# Mutating a nanobody against a DUF3194 protein

The target is a DUF3194 domain-containing protein from the TACK group.

Target sequence, possibly one domain of the protein: MTKDTFTDKLIEELCVLAEKTIRSYIFSKFSISDILYFNITVDAHLLDDGQLTFDVNVELTLHPKFSQNDVEAVINEAVEKCFKELDKRMSNVEFM

Starting nanobody, numbered sequentially rather than by an antibody scheme: EVQLVESGGGLVQAGGSLRLSCVASGIDISDHYMAWYRQPPGNERDWVATIKNNLVMYADSVKGRFTVSRDNAKNTLYLQMNSLEPEDTATYYCWDADNLIWGQGTLVTVSS

Predicted complex (target, then binder):
């Protein structure tokens, strides 16, 4: 396994982890019947300086009984949890 | 005393650029979870970007236009904002998640 192949597989794993974490958090806060629309997009890029960046989009529409503030708060919390999980997973990776 | 102080906000034309600074005093933020949030007029704070070490995460709305960096020697977090749009108009806040501390905010106004 080459380093490029290993890095690609790790990045794919991290994208899956990010989506899973966000999805699990949102479903822990709202029932399926309250969620009118939900979509997550995660794009990852490894930059030349070794910085690993993730571009995250969360689209969430809740039943009208919930305010826009409720939507924004949950998204912010989900993103924070996501970042912590990514950081935790990265801490277990050996770098050469 | 522990503080985060943002600066660099102002009025800019659409398509323009600004660089925001967040200077920390009383704490060393070099290895902290640091983030930028923004609060458009009349709305709640929206997440913009988070950085720790070499890991960075961006909201898709700023993808390719905004860049977070830090200068550990100056204990400072930066937000480089390019290709600004009127929708980017907001008060921008620096957040230290390790200490649960917000800055006071710096206002960015993007005119068309």
């Amino acid at each position: 396994m080459t380093k490029d192949t290993f890095t690609d597989k790790l990045i794919e794993e991290l994208c899956v982890l990010a989506e899973k974490t966000i999805r699990s958090y949102i479903f822990s806060k709202f029932s399926i019947s309250d969620i009118l629309y939900f979509n997550i997009t995660v794009d990852a890029h490894l930059l030349d300086d070794g910085q690993l960046t993730f571009d995250v989009n969360v689209e969430l529409t809740l039943h009208p009984k919930f305010s826009q503030n409720d939507v924004e708060a949950v998204i912010n919390e989900a993103v924070e949890k996501c970042f912590k999980e990514l950081d935790k997973r990265m801490s277990n990776v050996e770098f050469m | 005393e522990v503080q985060l102080v943002e600066s660099g906000g102002g009025l800019v034309q659409a398509g323009g650029s600004l660089r925001l600074s967040c200077v920390a005093s009383g704490i060393d933020i070099s290895d902290h979870y640091m983030a930028w949030y923004r609060q458009p007029p009349g709305n709640e704070r929206d997440w913009v970007a988070t950085i720790k070490n070499n890991l960075v995460m961006y909201a898709d709305s700023v993808k390719g236009r905004f860049t977070v960096s830090r200068d550990n020697a100056k204990n400072t977090l930066y937000l480089q904002m390019n290709s600004l749009e009127p929708e980017d108009t907001a008060t921008y806040y620096c957040w230290d998640a390790d200490n649960l501390i917000w800055g006071q905010g710096t206002l960015v106004t993007v005119s068309s």

Every structure described here, and every gain, loss or lack of change in binding, is computed rather than measured.

## Step 1: D28I

D28I replaces an acidic side chain in the nanobody's CDR1 with a hydrophobic one. Asp28 has no consistent contact with the target.

Predicted binding is essentially unchanged. Ile28 finds no steady partner either, which probably explains why such different chemistry matters so little. The starting design remains the running best.

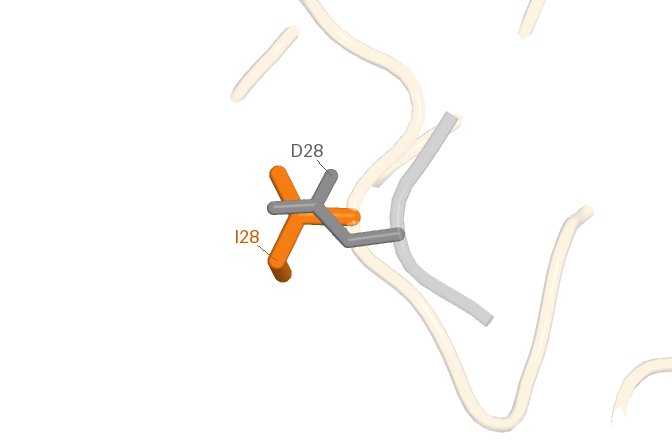
D28I, with the old side chain in gray and the new in orange; target residues, blue in close-ups, are too distant to appear here. These views use one predicted model apiece and draw its polar contacts as dashes; a bond that most other predictions lack is treated as absent in the text.

## Step 2: V56A

V56A shortens a CDR2 side chain. The binder's Val56 rests against target Gln51 and Thr53, while its backbone hydrogen-bonds to the target strand at Leu52 and Phe54.

The mutation is predicted to impair binding and is dropped. Ala56 keeps the backbone bonds and the Gln51 contact but no longer reaches Thr53. Reduced packing and alanine's lower preference for strand geometry may both contribute.

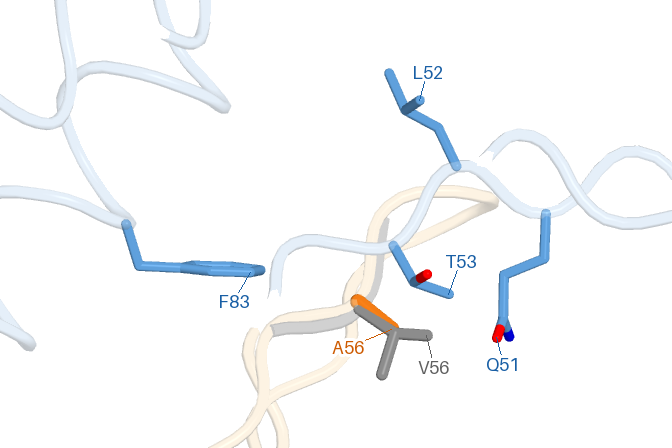
V56A beside target Gln51, Leu52, Thr53 and Phe83.

## Step 3: D28I/D31E/N54L

D28I returns alongside D31E and N54L. Neither aspartate steadily touches the target. In CDR2, Asn54 hydrogen-bonds to the backbone of target Gly50 and pairs its own backbone with target Leu52.

Predicted binding is stronger, and this variant becomes the running best. Leu54 keeps the backbone pairing and exchanges the Gly50 bond for packing against target Phe6. The binder's Leu55 gains contact with target Met90 and loses it with Leu52, while Ile28 and Glu31 have no steady partners. Added hydrophobic contact is a plausible cause, although N54L is not tested alone.

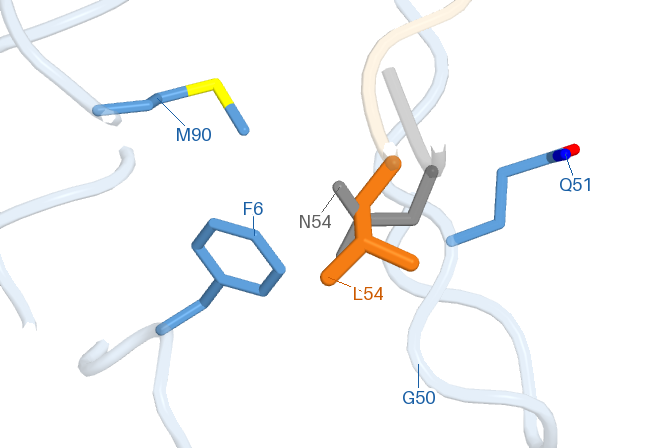
N54L with target Phe6, Gly50, Gln51 and Met90.

## Step 4: M57R

M57R puts a positive charge in CDR2. Met57 nestles among target Phe54 and Val56 on the strand and Val79, Cys82 and Phe83 on the helix.

Affinity is expected to fall sharply, so Met57 stays. The variant cannot be placed reliably on the target. Arginine probably fits poorly because this nonpolar pocket offers nothing to compensate for burying a charge.

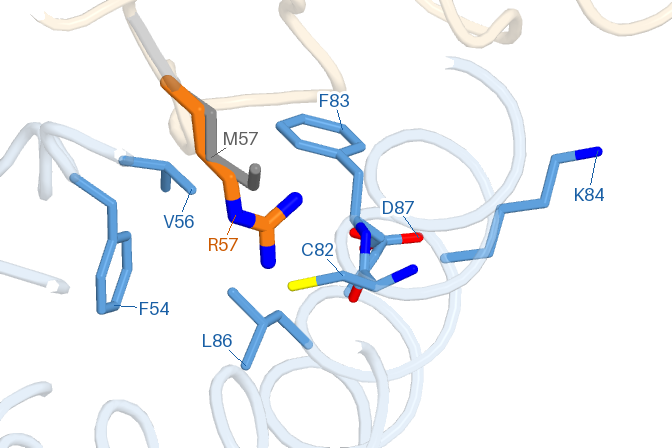
M57R laid onto the earlier design's pose, with target Phe54, Val56, Cys82 and Phe83.

## Step 5: Y33M/K52F/L55A

Y33M/K52F/L55A alters residues that all touch target Phe83. In CDR1, Tyr33 also meets target Lys84 and hydrogen-bonds to Asp87. In CDR2, Lys52 forms a salt bridge with that aspartate, and Leu55 lies against target Phe54, Leu86, Asp87 and Met90.

Predicted binding is far weaker, and the combination is discarded. No dependable model of the complex emerges. Removing polar partners of Asp87 while shrinking a hydrophobic side chain could explain the loss, but the effects cannot be separated.

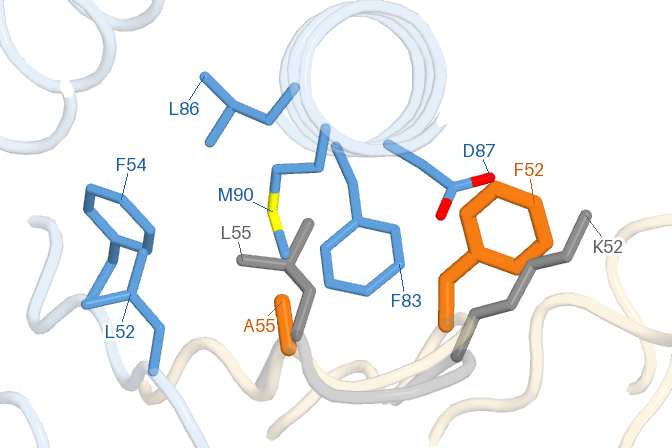
L55A and K52F overlaid on the earlier design's pose, near target Phe54, Phe83, Leu86, Asp87 and Met90.

## Step 6: Y33H

Y33H installs a smaller ring in CDR1, where Tyr33 contacts target Phe83, Lys84 and Asp87 and hydrogen-bonds to the last of these.

This mutation is predicted to improve binding and joins the running best. His33 still touches Phe83 and Lys84, though the Asp87 bond is absent from this model. Nearby, the binder's Leu55 trades target Phe54 and Asp87 for Phe6 and Leu52, and its Val56 picks up target Thr53. The smaller ring may let the surfaces settle together differently, but the contacts give no clear explanation.

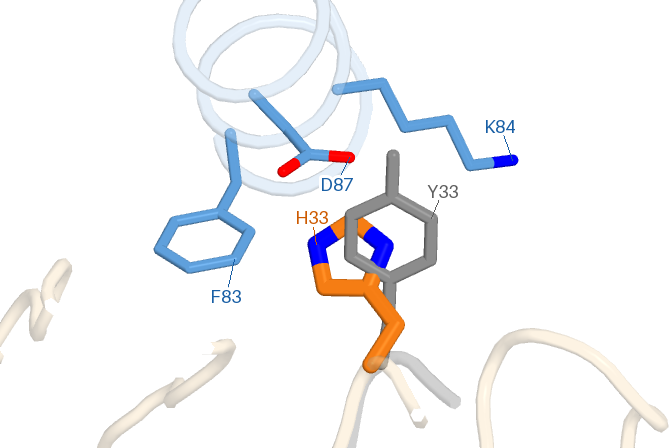
Y33H next to target Phe83, Lys84 and Asp87.

## Step 7: H32N/L55I/V56P

H32N/L55I/V56P spans CDR1 and CDR2. His32 has no steady partner, whereas Leu55 touches target Phe6, Leu52, Phe83, Leu86 and Met90. The binder's Val56 contacts target Gln51 and Thr53 and pairs with the backbone of Leu52 and Phe54.

Together, the mutations are expected to reduce affinity greatly, and none is kept. The variant's position on the target is uncertain. Proline lacks the amide hydrogen needed for strand pairing, making it a natural suspect, though isoleucine's different shape could also matter.

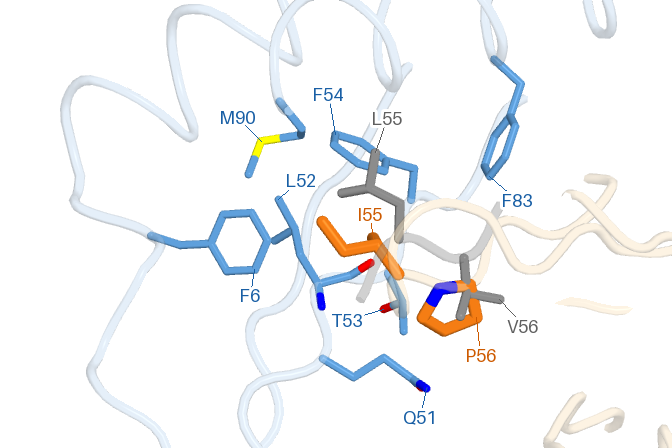
L55I and V56P superimposed on the earlier design's pose, with target Gln51, Leu52, Thr53, Phe54 and Phe83.

## Step 8: L54I

L54I moves the branch point of a CDR2 side chain. Leu54 leans on target Phe6 and shares a backbone hydrogen bond with target Leu52.

Predicted binding stays about level, so the running best retains leucine. Ile54 preserves the backbone bond and touches target Met90 instead of Phe6. Among other shifts, the binder's His33 gains a hydrogen bond to target Glu80. Position 54 seems to accept either hydrophobic shape.

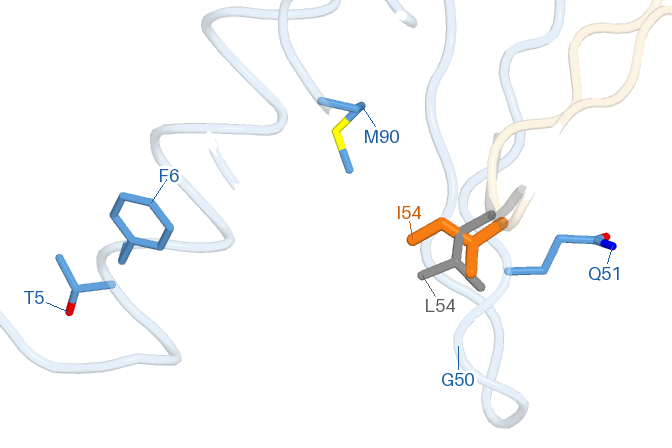
L54I among target Thr5, Phe6, Gly50, Gln51 and Met90.

## Step 9: Y58T

Y58T swaps an aromatic CDR2 residue for a small polar one. Tyr58 lies against target Thr53, and its backbone pairs with target Phe54 and Val56.

The result is weaker predicted binding, and Tyr58 is retained. Thr58 maintains the pairing and adds a hydrogen bond to target Asp55 but loses the Thr53 contact. The new bond, which must compete with water, may be worth less than the packing of tyrosine.

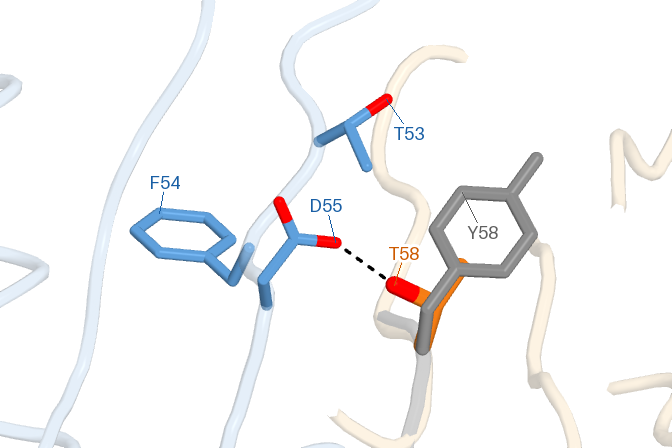
Y58T beside target Thr53, Phe54 and Asp55.

## Step 10: N53A/Y58D/W95E

N53A/Y58D/W95E changes CDR2 and CDR3. Asn53 only grazes target Asp87, and Trp95 is similarly marginal against target Glu80. Tyr58 has its backbone pairing and its contact with target Thr53.

The set is predicted to impair binding severely and is left behind. Without a trustworthy structure, the cause is uncertain. Besides removing the tyrosine ring, the mutations could bring negative charges close to target Asp55 and Glu80, inviting repulsion.

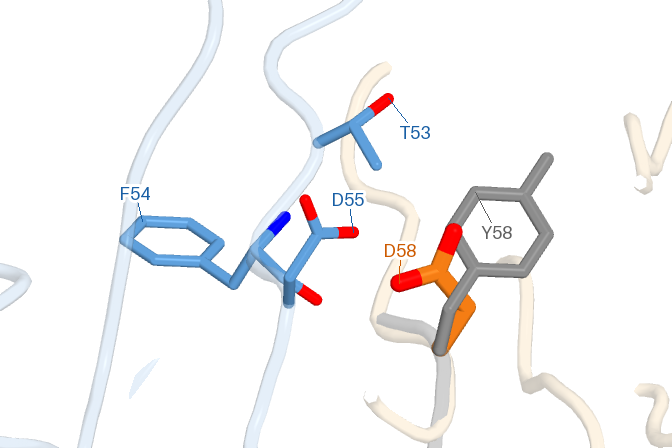
Y58D with target Thr53, Phe54 and Asp55.

## Step 11: Y58F

Y58F removes only the hydroxyl from the binder's Tyr58, keeping the ring at a position that touches target Thr53.

The mutation is expected to reduce affinity and is not adopted. Phe58 preserves both the Thr53 contact and the backbone pairing, although framework Trp47 loses a backbone hydrogen bond to target Asn76. The local contacts do not explain the decline, but a ring alone appears insufficient to replace tyrosine.

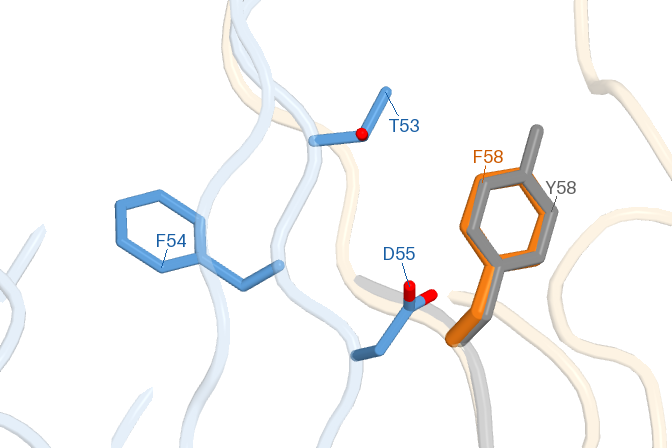
Y58F alongside target Thr53, Phe54 and Asp55.

## Step 12: K52Y

K52Y replaces a charged CDR2 residue with a neutral aromatic one. Lys52 runs along target Phe83 and forms a salt bridge with target Asp87.

Predicted binding is much weaker, so lysine stays. The variant has no well-defined placement. Lysine probably suits this site because its flexible hydrocarbon stem can touch the ring while its charged tip reaches the carboxylate, a combination tyrosine cannot supply.

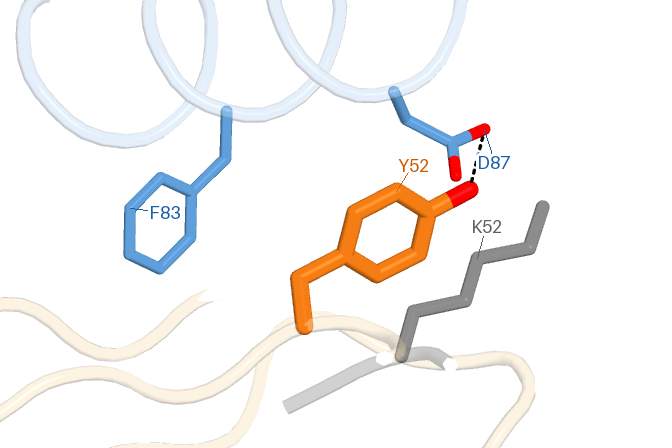
K52Y near target Phe83 and Asp87.

## Step 13: L55V

L55V shortens the binder's Leu55 by one carbon. The leucine reaches into a cluster formed by target Phe6, Leu52, Phe83, Leu86 and Met90.

A large loss of affinity is expected, and the running best is unchanged. No convincing bound arrangement is found. Valine is also hydrophobic, so leucine's reach and shape probably matter. Replacing it may likewise have contributed to the predicted losses in steps 5 and 7.

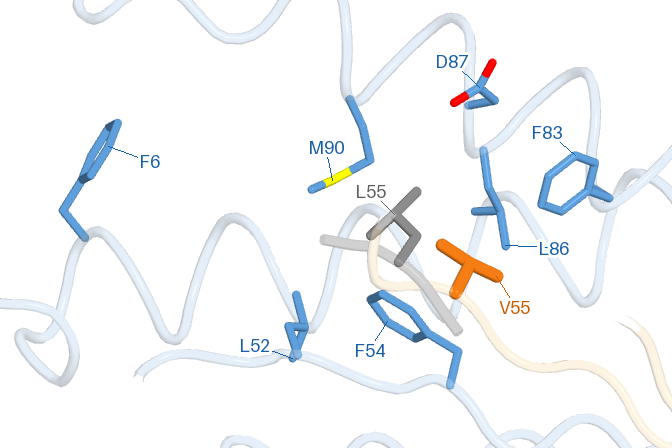
L55V amid target Phe6, Leu52, Phe83, Leu86 and Met90.

## Step 14: Y58S

Y58S puts a small hydroxyl-bearing residue where the binder's Tyr58 rests on target Thr53 and pairs with the target strand.

Serine is predicted to impair binding and is set aside. Like threonine, it keeps the backbone bonds and hydrogen-bonds to target Asp55 while giving up Thr53. Framework Asp60 also comes close to the like-charged target Asp43. Taken together, the substitutions at position 58 suggest that tyrosine's ring and hydroxyl both count.

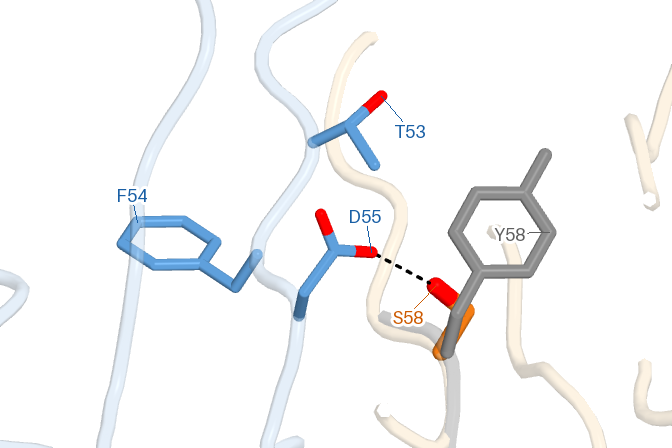
Y58S next to target Thr53, Phe54 and Asp55.

## Step 15: A97M

A97M lengthens a CDR3 side chain. Ala97 makes only glancing contact with Glu80 on the target helix.

The mutation is expected to enhance affinity and enters the running best. Met97 lies against target Glu80 and Lys84 and makes a backbone hydrogen bond to the lysine. Elsewhere, the binder's Met57 gains contact with target Val79, while its Leu54 and Leu55 lose target Phe6. Methionine likely extends the interface by covering the hydrocarbon portions of the charged helix residues.

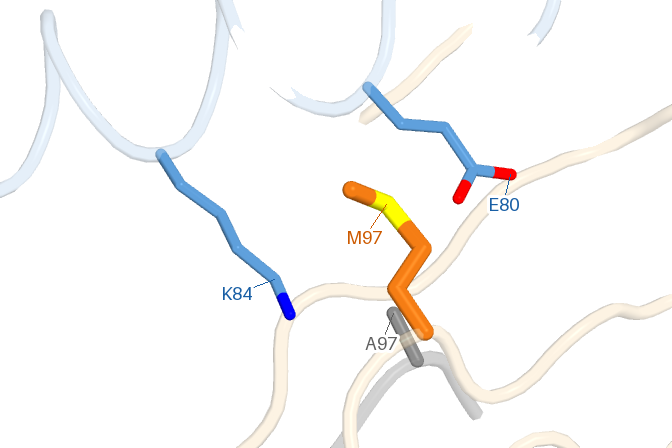
A97M with target Glu80 and Lys84.

## Step 16: L54P/L55A/Y58F

L54P/L55A/Y58F alters the CDR2 strand. Leu54 now touches target Gly50 and Gln51 and pairs with the backbone of Leu52. Leu55 contacts target Leu52, Phe83, Leu86, Asp87 and Met90, and Tyr58 rests on target Thr53.

Predicted binding is drastically weaker, and the mutations are rejected. The complex cannot be modelled with confidence. Proline may distort the strand pairing, alanine probably leaves a hydrophobic gap, and Y58F is already unfavorable alone, but the share of each is unknown.

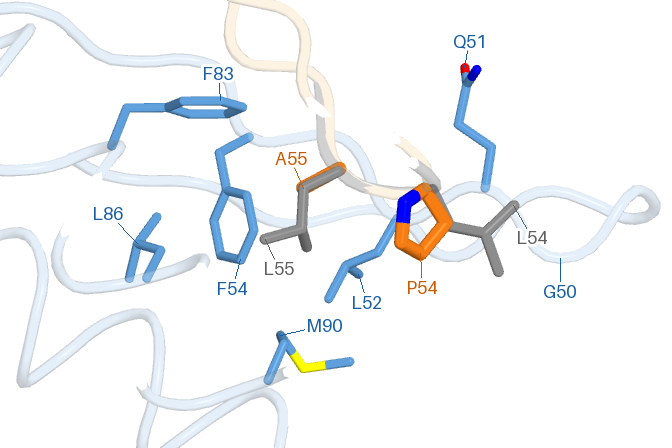
L55A and L54P laid onto the earlier design's pose, near target Gly50, Gln51, Leu52, Phe83, Leu86 and Met90.

## The final design and what the target favors

The best design overall carries D28I/D31E/Y33H/N54L/A97M. Its predicted binding is far stronger than that of the starting nanobody, and its interface is modelled with confidence.

Final sequence: EVQLVESGGGLVQAGGSLRLSCVASGIIISEHHMAWYRQPPGNERDWVATIKNLLVMYADSVKGRFTVSRDNAKNTLYLQMNSLEPEDTATYYCWDMDNLIWGQGTLVTVSS

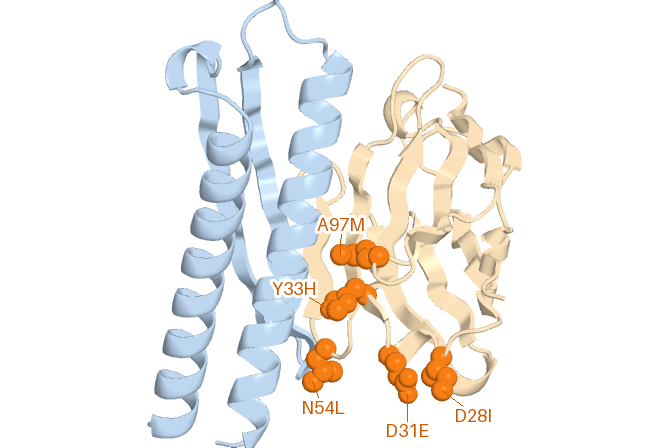
The final complex, with the target in pale blue, the binder in pale orange and the side chains that differ from the start as orange spheres.

The predictions favor a binder whose residues 54, 56, 58 and 60 pair their backbone with the target strand at Leu52, Phe54 and Val56. Along this stretch of the binder, valine is preferred to alanine at 56, and tyrosine to phenylalanine, threonine or serine at 58, while leucine and isoleucine serve about equally at 54. The binder's Leu55 and Met57 fill the hydrophobic space between the target's strand and helix, which appears to need nonpolar side chains with enough reach.

Against the helix, the favored binder residues are Lys52 for its salt bridge to target Asp87, His33 beside target Phe83 and Lys84, and Met97 across target Glu80 and Lys84. In the final model, His33 also hydrogen-bonds to target Asp87, the binder's Tyr37 and Trp95 hydrogen-bond to target Glu80, and its Asp98 forms a salt bridge with target Lys84.

The predictions argue most strongly against putting arginine at binder position 57, shortening Leu55 or trading Lys52 for an aromatic residue. Prolines in the pairing strand and new acidic residues facing the target's carboxylates also look unfavorable, though that evidence comes only from combined mutations.